# Minibinder variants against archaeal prefoldin subunit alpha

Target, prefoldin subunit alpha: MSAEEVRQLARLVEANHTRLQSMKSQVERLNSLLEEQSRAHGTLESVRNGDGGMTMVPLGSGVQIPVKVEPDLHPIIDIGSGVQIETDGERALEMLDQRNRELEALIQNLLLEIKQADEAIIDLEKQMMELNEKSKTTEELPAKSRSEPKTTQSKAQQRRRKRGTELTLDD

Starting binder: DDEDDDGDTSASSALYLMQILMDDDDANPEDALVFYNLFSNSIGDEDEEAREILSSLFSSFLSRLSQ

Modelled complex:
Amino acid sequence: MSAEEVRQLARLVEANHTRLQSMKSQVERLNSLLEEQSRAHGTLESVRNGDGGMTMVPLGSGVQIPVKVEPDLHPIIDIGSGVQIETDGERALEMLDQRNRELEALIQNLLLEIKQADEAIIDLEKQMMELNEKSKTTEELPAKSRSEPKTTQSKAQQRRRKRGTELTLDD
Amino acid sequence: DDEDDDGDTSASSALYLMQILMDDDDANPEDALVFYNLFSNSIGDEDEEAREILSSLFSSFLSRLSQ
Repeated sequence: MSAEEVRQLARLVEANHTRLQSMKSQVERLNSLLEEQSRAHGTLESVRNGDGGMTMVPLGSGVQIPVKVEPDLHPIIDIGSGVQIETDGERALEMLDQRNRELEALIQNLLLEIKQADEAIIDLEKQMMELNEKSKTTEELPAKSRSEPKTTQSKAQQRRRKRGTELTLDD
Repeated sequence: DDEDDDGDTSASSALYLMQILMDDDDANPEDALVFYNLFSNSIGDEDEEAREILSSLFSSFLSRLSQ
């Protein structure tokens, strides 16, 4: 009855906490991927704007190296399933732009899911607090309820009324 | 003259990202379902090939996790 409800709510709170942590971790992962692809996009754009001379390629952490890149650069892009294609720089930039748009949309949808999980946890915790008060009231209520309807007939009735009741004694 | 699928740049990006995310051993099936639904909406109903590929990737992922 009430104990089953409390156990059920506790499990739901736990599940939502686990889901919330998982989704937050995934947002961090997607942000990291977005940063990587943005850096690749910027580097590729910088290399492409050179005309075959020296260009500076940022390695991150404030480090850059000067490189000489051929004017007809053909990047190799991973397109999934371990498959890579060679394409021109303009197409590669377009592919990276589209991937960044998909990542941003996915991040926004995950943030919405996180907000919903947060709200669910708050609501479930409120229900657990109410059930704790109900548990006190339910201890009174079942005793009262049983007393009222079942004192009219339940245990005392059945014992005394079936057997006890039928006990010949009175019933 | 098969540039009729220029929307495939969007679908290709979604499929690539789905594959990257499914390749991660840390993914769990509940999160994978969330990604599947999000990418399914991104691809749209008209691109049946992309939707079939997406379904195949998701089924493959679930098969790997059914241990």

All structures and binding outcomes described here were computed, and none was measured experimentally.

## 1. Ser10→Arg + Asp31→Glu + Ser42→Arg

These replacements fell in the first (Ser10) and second (Asp31, Ser42) helices of the starting binder, which could not be placed reliably on the target. The variant came out ahead in the prediction and became the incumbent. Arg10 lay against target Glu102, Arg42 formed a salt bridge with Glu102 and touched Ala105, and Glu31 met Gln26 and paired with Arg29. Complementary charges probably helped to settle the pose, although no replacement could be credited alone.

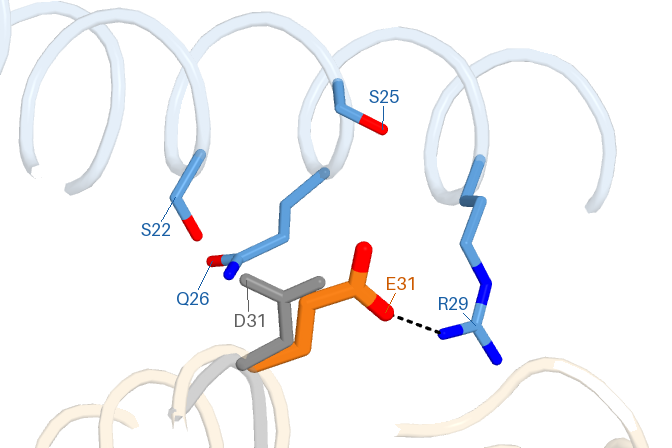
Asp31→Glu near target Ser22, Gln26 and Arg29, with the old binder laid onto the new pose (old side chain gray, new orange, target residues blue). In every panel, a dashed line is a polar contact in that particular model; the text follows the consensus of the predictions, so the two can differ.

## 2. Leu21→Val + Arg42→Tyr

Binder Leu21, in the first helix, contacted target Leu30 and Leu33 and made a backbone hydrogen bond to Arg29, while Arg42 paired with Glu102. Predicted binding was much weaker, and no dependable pose remained. Valine has less reach than leucine and tyrosine carries no positive charge, so either replacement could have removed an anchor.

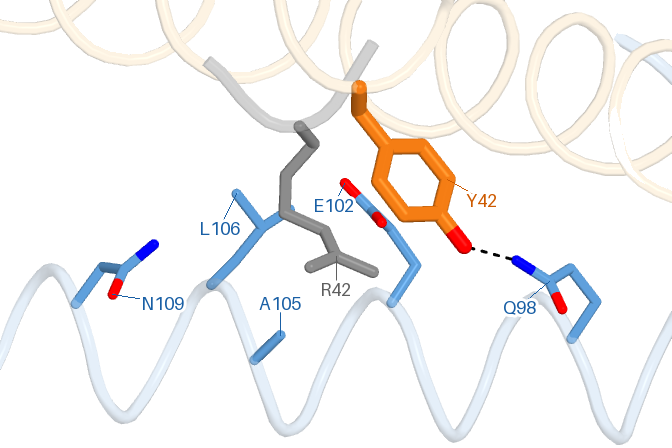
Arg42→Tyr near target Glu102, Ala105 and Leu106.

## 3. Leu17→Glu + Phe35→His

Binder Leu17, in the first helix, rested against target Glu102 and Leu103, and Phe35, in the second, against Gln26 and Leu30. The pair was predicted to be severely damaging, leaving the binder's position uncertain. A carboxylate beside Glu102 may have been repelled, and histidine offered less nonpolar surface to Leu30.

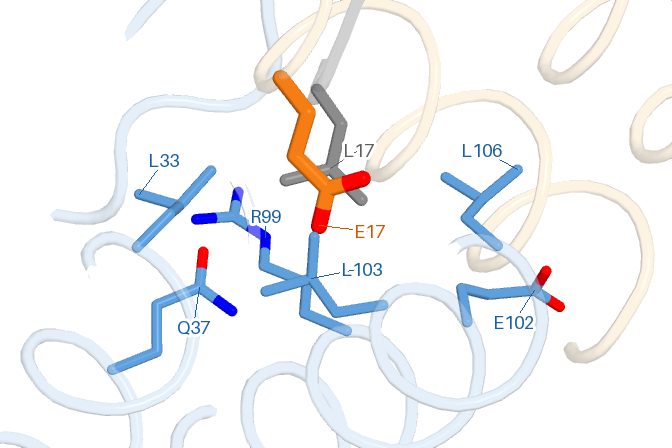
Leu17→Glu near target Arg99, Glu102 and Leu103.

## 4. Asp2→Ser + Leu17→Arg + Glu30→Phe

Binder Asp2, in the N-terminal loop, had no consistent partner, Leu17 touched target Glu102 and Leu103, and Glu30, in the second helix, grazed Thr18, Ser22 and Gln26. The variant fell far behind in the prediction and lacked a reliable pose. Together with the glutamate result, this suggested that position 17 accommodated long, charged side chains poorly, though other replacements accompanied both.

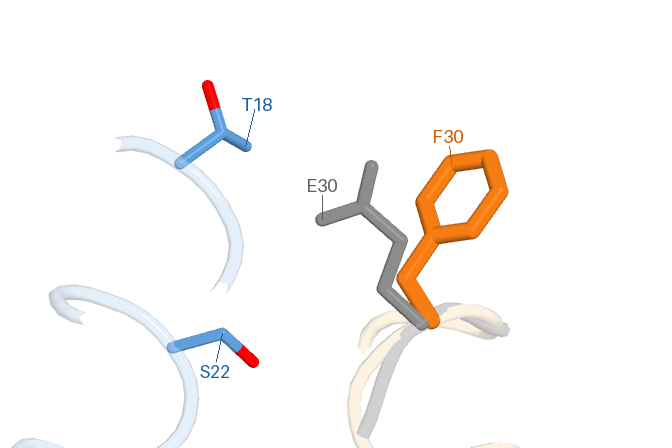
Glu30→Phe near target Thr18 and Ser22, with the variant laid onto the earlier design's pose.

## 5. Arg10→Tyr + Asp24→Tyr

Binder Arg10 contacted target Glu102, and Asp24, in the loop after the first helix, formed a salt bridge with Arg29. The replacements were predicted to weaken binding, and the complex could not be modelled with confidence. Each tyrosine removed a charge opposite to that of its target neighbour, which plausibly explained the loss.

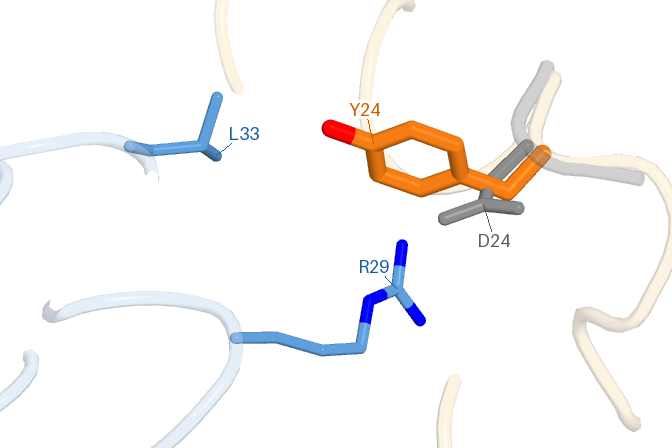
Asp24→Tyr near target Arg29 and Leu33, with the variant laid onto the earlier design's pose.

## 6. Asp2→Glu + Gln19→Ala + Phe35→Asp

Binder Asp2 had no regular partner, Gln19, in the first helix, touched target Gly80 and hydrogen-bonded to Ser81, and Phe35 lay against Gln26 and Leu30. The combination was predicted to be tolerated, without displacing the incumbent. Glu2 stayed unengaged, Ala19 only brushed Gly80 and Ser81, and Asp35 hydrogen-bonded to Gln26 and touched Leu106. Binder Ile20 and Val34 lost contact with target Leu33 and Gln26, respectively. Neither the glutamine nor the aromatic ring appeared essential here, although gains and losses may have cancelled.

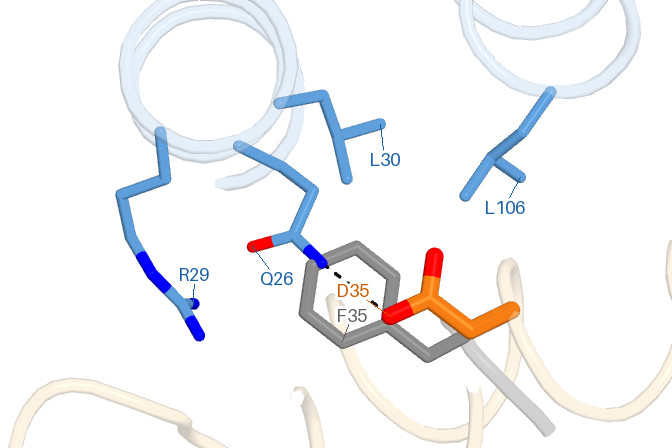
Phe35→Asp near target Gln26, Leu30 and Leu106.

## 7. Leu17→Asn + Phe35→Leu

Binder Leu17 sat against target Glu102 and Leu103, and Phe35 against Gln26 and Leu30. These replacements were predicted to boost binding greatly, and the variant became the incumbent. Asn17 touched Leu33 and Leu103 and hydrogen-bonded to the backbone of Arg99, while Leu35 kept the Gln26 contact. Binder Glu31 gained contact with target Ser22 and a backbone hydrogen bond to Gln26, and binder Leu21 traded Leu30 for Arg29. A short, neutral amide apparently suited position 17 by adding a hydrogen bond without charge, but the smaller residue at 35 may also have improved the fit.

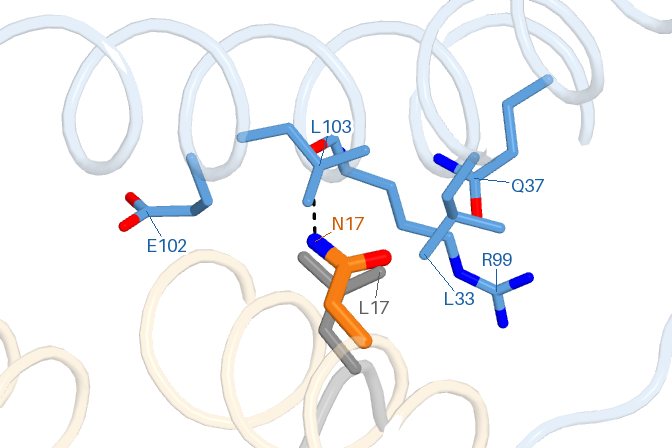
Leu17→Asn near target Leu33, Arg99 and Leu103.

## 8. Gln19→Leu + Arg42→Gln

Binder Gln19 touched target Gly80 and hydrogen-bonded to the Ser81 backbone, while Arg42 paired with Glu102 and contacted Leu106. Predicted binding was far weaker, with no trustworthy placement of the binder. Because alanine had been tolerated at 19, the missing salt bridge was the likelier cause, though leucine may also have fitted poorly.

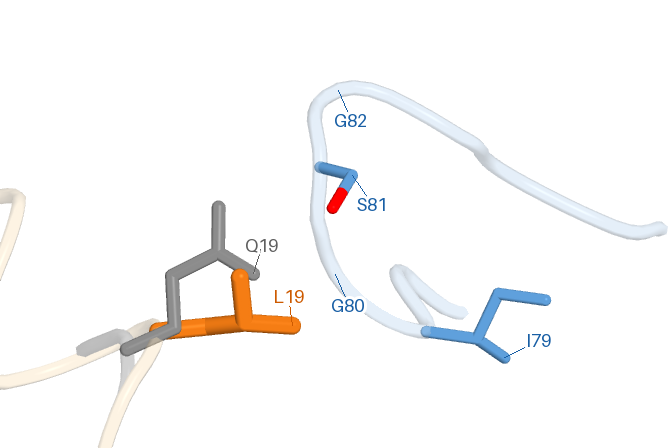
Gln19→Leu near target Gly80 and Ser81, with the variant laid onto the earlier design's pose.

## 9. Leu35→His + Arg42→Phe

Binder Leu35 contacted target Gln26, and Arg42 engaged Glu102 and Leu106. In the prediction, this variant came out far behind. His35 hydrogen-bonded to Gln26 and reached Leu30, whereas Phe42 lay against Glu102 and Ala105 without a salt bridge. Binder Asn17 also lost target Leu33. A ring probably could not substitute for the charge at 42, and the new contacts at 35 did not rescue the variant.

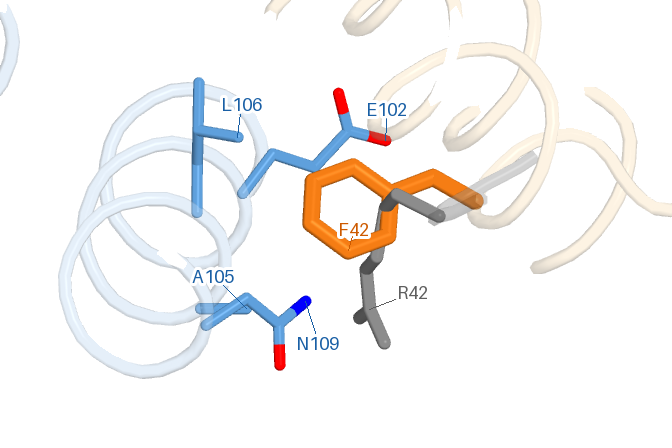
Arg42→Phe near target Glu102, Ala105 and Leu106.

## 10. Gln19→Val + Val34→Arg

Binder Gln19 engaged target Gly80 and Ser81, and Val34, in the second helix, touched Met23 and Gln26. The replacements were predicted to diminish binding. Val19 made only marginal contact, while Arg34 touched Met23 and Leu110 and hydrogen-bonded to Gln26. Binder Leu35 lost target Gln26, and Arg42 lost Leu106, suggesting that the bulky arginine at 34 disturbed the seating of the second helix.

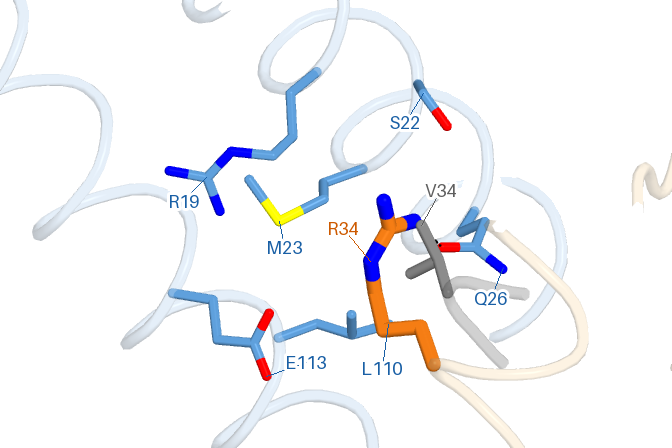
Val34→Arg near target Met23, Gln26 and Leu110.

## 11. Arg10→Tyr + Asn17→Val + Met22→Trp

In the binder's first helix, Arg10 touched target Glu102, Asn17 contacted Leu33, Leu103 and the Arg99 backbone, and Met22 had no steady partner. The set was predicted to be highly damaging, and the pose shifted. Tyr10 still met Glu102, Val17 retained only Leu103, and Trp22 remained unengaged. Loss of the hydrogen bond at 17 and of the charge at 10 could both have contributed.

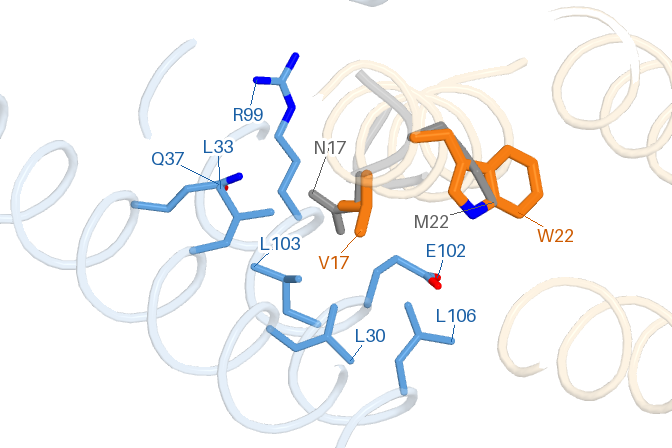
Asn17→Val + Met22→Trp, shown with target Leu33, Arg99 and Leu103.

## 12. Met22→Phe + Leu35→Met + Phe39→Tyr

Binder Met22 made no lasting target contact, Leu35 touched target Gln26, and Phe39, in the second helix, lay against Leu106. Predicted binding was much weaker, and no convincing pose emerged. A hydroxyl beside nonpolar Leu106 was one possible liability, but the earlier contacts did not identify the cause.

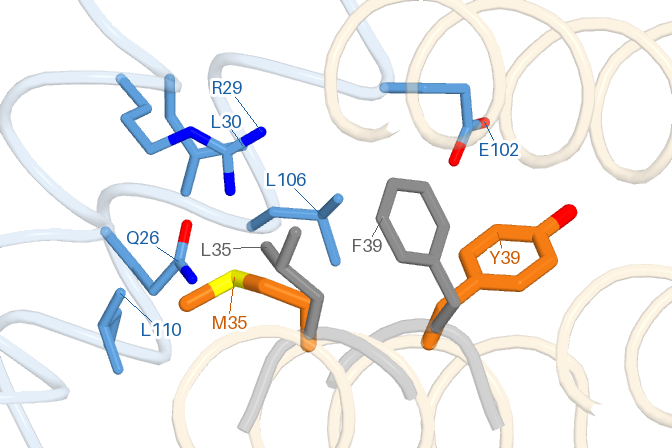
Leu35→Met + Phe39→Tyr near target Gln26, Leu30 and Leu106, with the variant laid onto the earlier design's pose.

## 13. Arg10→Glu + Met22→Arg

Binder Arg10 lay against target Glu102, whereas Met22 had no consistent partner. The pair was predicted to weaken binding sharply. Glu10 touched Gln98 and brought its negative charge close to Glu102, and Arg22 stayed unengaged. Repulsion was the simplest explanation, although an indirect effect of position 22 could not be excluded.

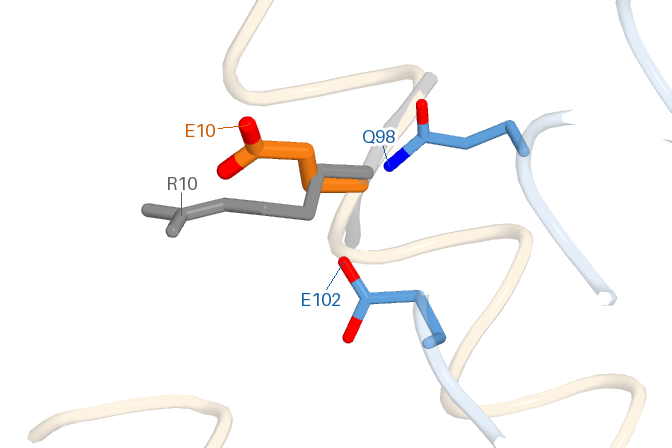
Arg10→Glu near target Gln98 and Glu102.

## 14. Leu21→Val + Leu38→Lys

Binder Leu21 contacted target Arg29 and Leu33, and Leu38, in the second helix, rested on Leu110. The prediction put this variant far behind the incumbent. Val21 only skimmed Leu30 and Leu33 and lost the backbone hydrogen bond to Arg29. Lys38 kept Leu110, hydrogen-bonded to Asn109 and formed a salt bridge with Glu113. These polar gains apparently could not offset the poorer fit at 21 or the cost of a charge beside the target's leucines.

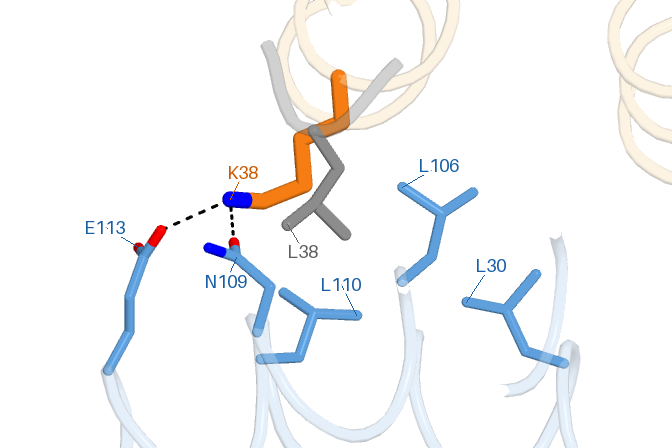
Leu38→Lys near target Asn109, Leu110 and Glu113.

## 15. Ile20→Val + Phe39→Tyr

Binder Ile20, in the first helix, touched target Leu33, and Phe39 touched Leu106. Both replacements were conservative, yet together they were predicted to diminish binding severely. The new residues kept those partners, but binder Asn17, Val34 and Arg42 lost target Leu33, Gln26 and Leu106, respectively. The direct contacts did not explain the size of the loss, though Tyr39 had now appeared twice in much poorer variants.

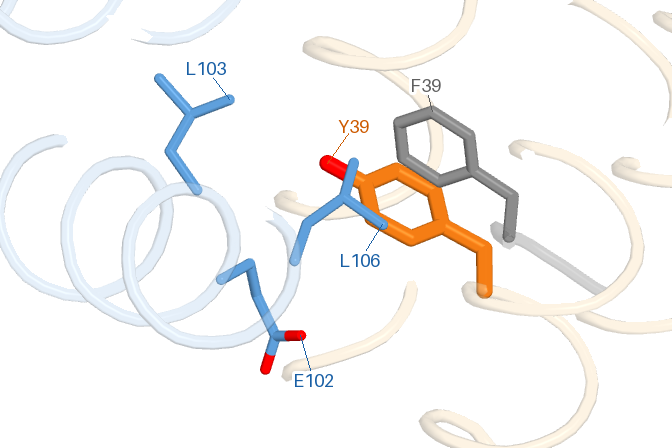
Phe39→Tyr near target Glu102, Leu103 and Leu106.

## 16. Ala14→Leu + Asn41→Arg

Binder Ala14, in the first helix, scarcely reached target Glu102, and Asn41, in the second, had no stable partner. The replacements were predicted to be advantageous, and the variant became the incumbent. Leu14 settled against Glu102 and Leu106, and Arg41 formed a salt bridge with Glu113. Elsewhere, binder Asp6 paired with target Arg91, Val34 reached Leu110 and Leu35 reached Leu30. Longer side chains at underused positions probably extended the interface while preserving its nonpolar centre.

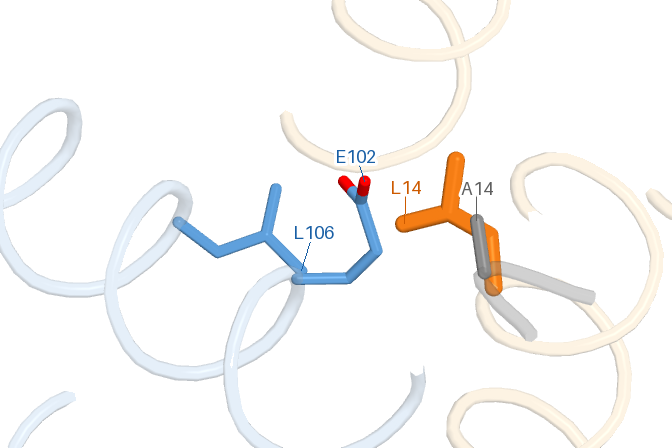
Ala14→Leu near target Glu102 and Leu106.

## 17. Val34→Gly + Ile53→Glu

Binder Val34 contacted target Ser22, Met23, Gln26 and Leu110, while Ile53, in the third helix, had no persistent partner. Predicted binding was essentially unchanged, and the incumbent was kept. Gly34 only brushed Gln26, and Glu53 remained unengaged. Binder Glu31 gained a salt bridge with target Arg29, while Asp6 lost Arg91 and Leu14 lost Leu106. The valine's contacts seemed dispensable, or were offset by this rearrangement.

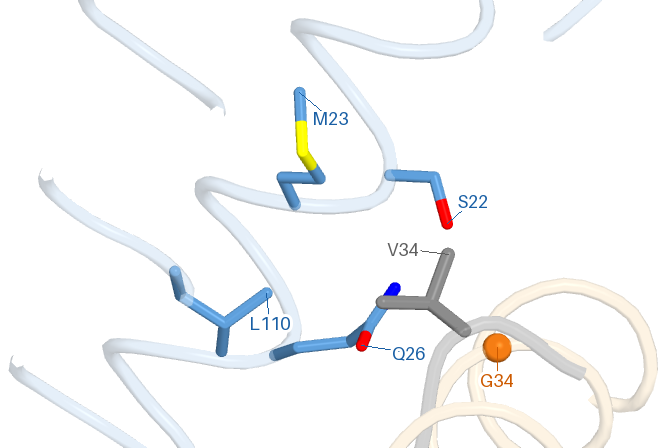
Val34→Gly near target Ser22, Met23, Gln26 and Leu110.

## 18. Leu14→Lys + Gln19→Tyr

Binder Leu14 lay against target Glu102 and Leu106, and Gln19 engaged Gly80 and the Ser81 backbone. The variant came out behind in the prediction. Lys14 hardly reached Glu102 and formed no salt bridge, while Tyr19 touched Gly80 and Ser81 without a hydrogen bond. Binder Arg10 also lost target Glu102, and Asn17 lost Leu33. Position 14 may have needed nonpolar bulk more than a complementary charge, although the tyrosine could have shared the blame.

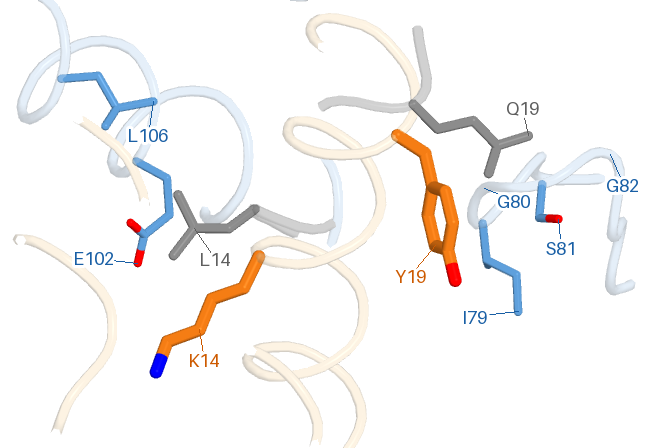
Leu14→Lys + Gln19→Tyr near target Gly80, Ser81, Glu102 and Leu106.

## 19. Tyr16→Trp + Arg41→His

Binder Tyr16, in the first helix, contacted target Asp78, Ile79 and Arg99, and Arg41 paired with Glu113. Predicted binding was far weaker. Trp16 kept the tyrosine's partners, added Gly80 and hydrogen-bonded to Gln37, but His41 made no sustained contact, and binder Val34 lost target Leu110. The shorter, largely neutral histidine probably could not replace the salt bridge, though a cost from the larger ring at 16 remained possible.

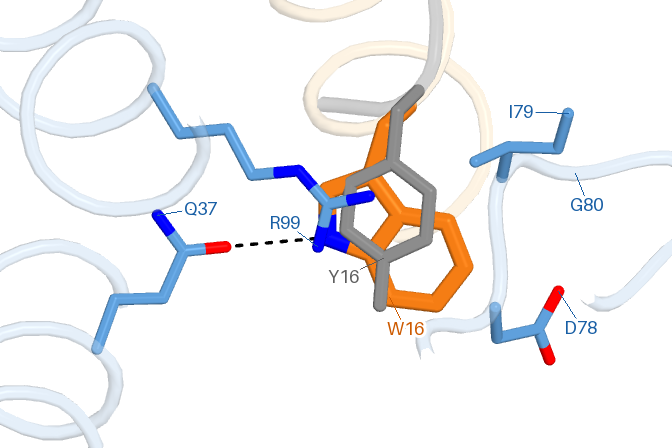
Tyr16→Trp near target Gln37, Asp78, Ile79 and Arg99.

## Final design and target preferences

Variant 16 was the best overall, with a confidently modelled interface and much stronger predicted binding than the start. It carried Ser10→Arg + Ala14→Leu + Leu17→Asn + Asp31→Glu + Phe35→Leu + Asn41→Arg + Ser42→Arg.

Final binder: DDEDDDGDTRASSLLYNMQILMDDDDANPEEALVLYNLFSRRIGDEDEEAREILSSLFSSFLSRLSQ

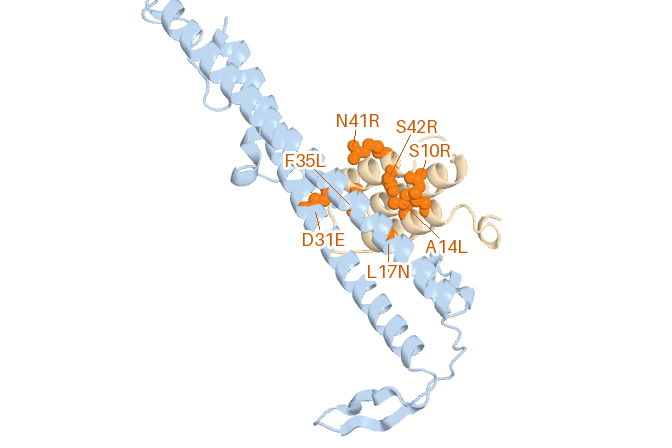
The whole final complex, with the target pale blue, the binder pale orange and the side chains that differ from the start as orange spheres.

The predictions favored a nonpolar centre bordered by complementary charges, with the caveat that no replacement was tested alone. Binder Leu14, Leu38 and Phe39 covered target Leu106 and Leu110, while Ile20, Leu21 and Leu35 covered Leu30 and Leu33. Among these, position 17 did best with a short, neutral amide, which in the final model hydrogen-bonded to target Gln37 and the Arg99 backbone. Binder Tyr16 and Gln19 added contacts along target residues 78 to 81.

Around this centre, the predictions favored arginine at binder positions 10 and 42, facing target Glu102, and at 41, facing Glu113. Acidic residues suited binder position 24, facing target Arg29, and position 31, beside Ser25 and Gln26. Smaller residues were tolerated at binder positions 19 (alanine) and 34 (glycine). The predictions argued against giving up those arginines, adding charge at 14, 17 or 38, shortening Leu21, placing bulky replacements at 19 or 34, and adding a hydroxyl at 39.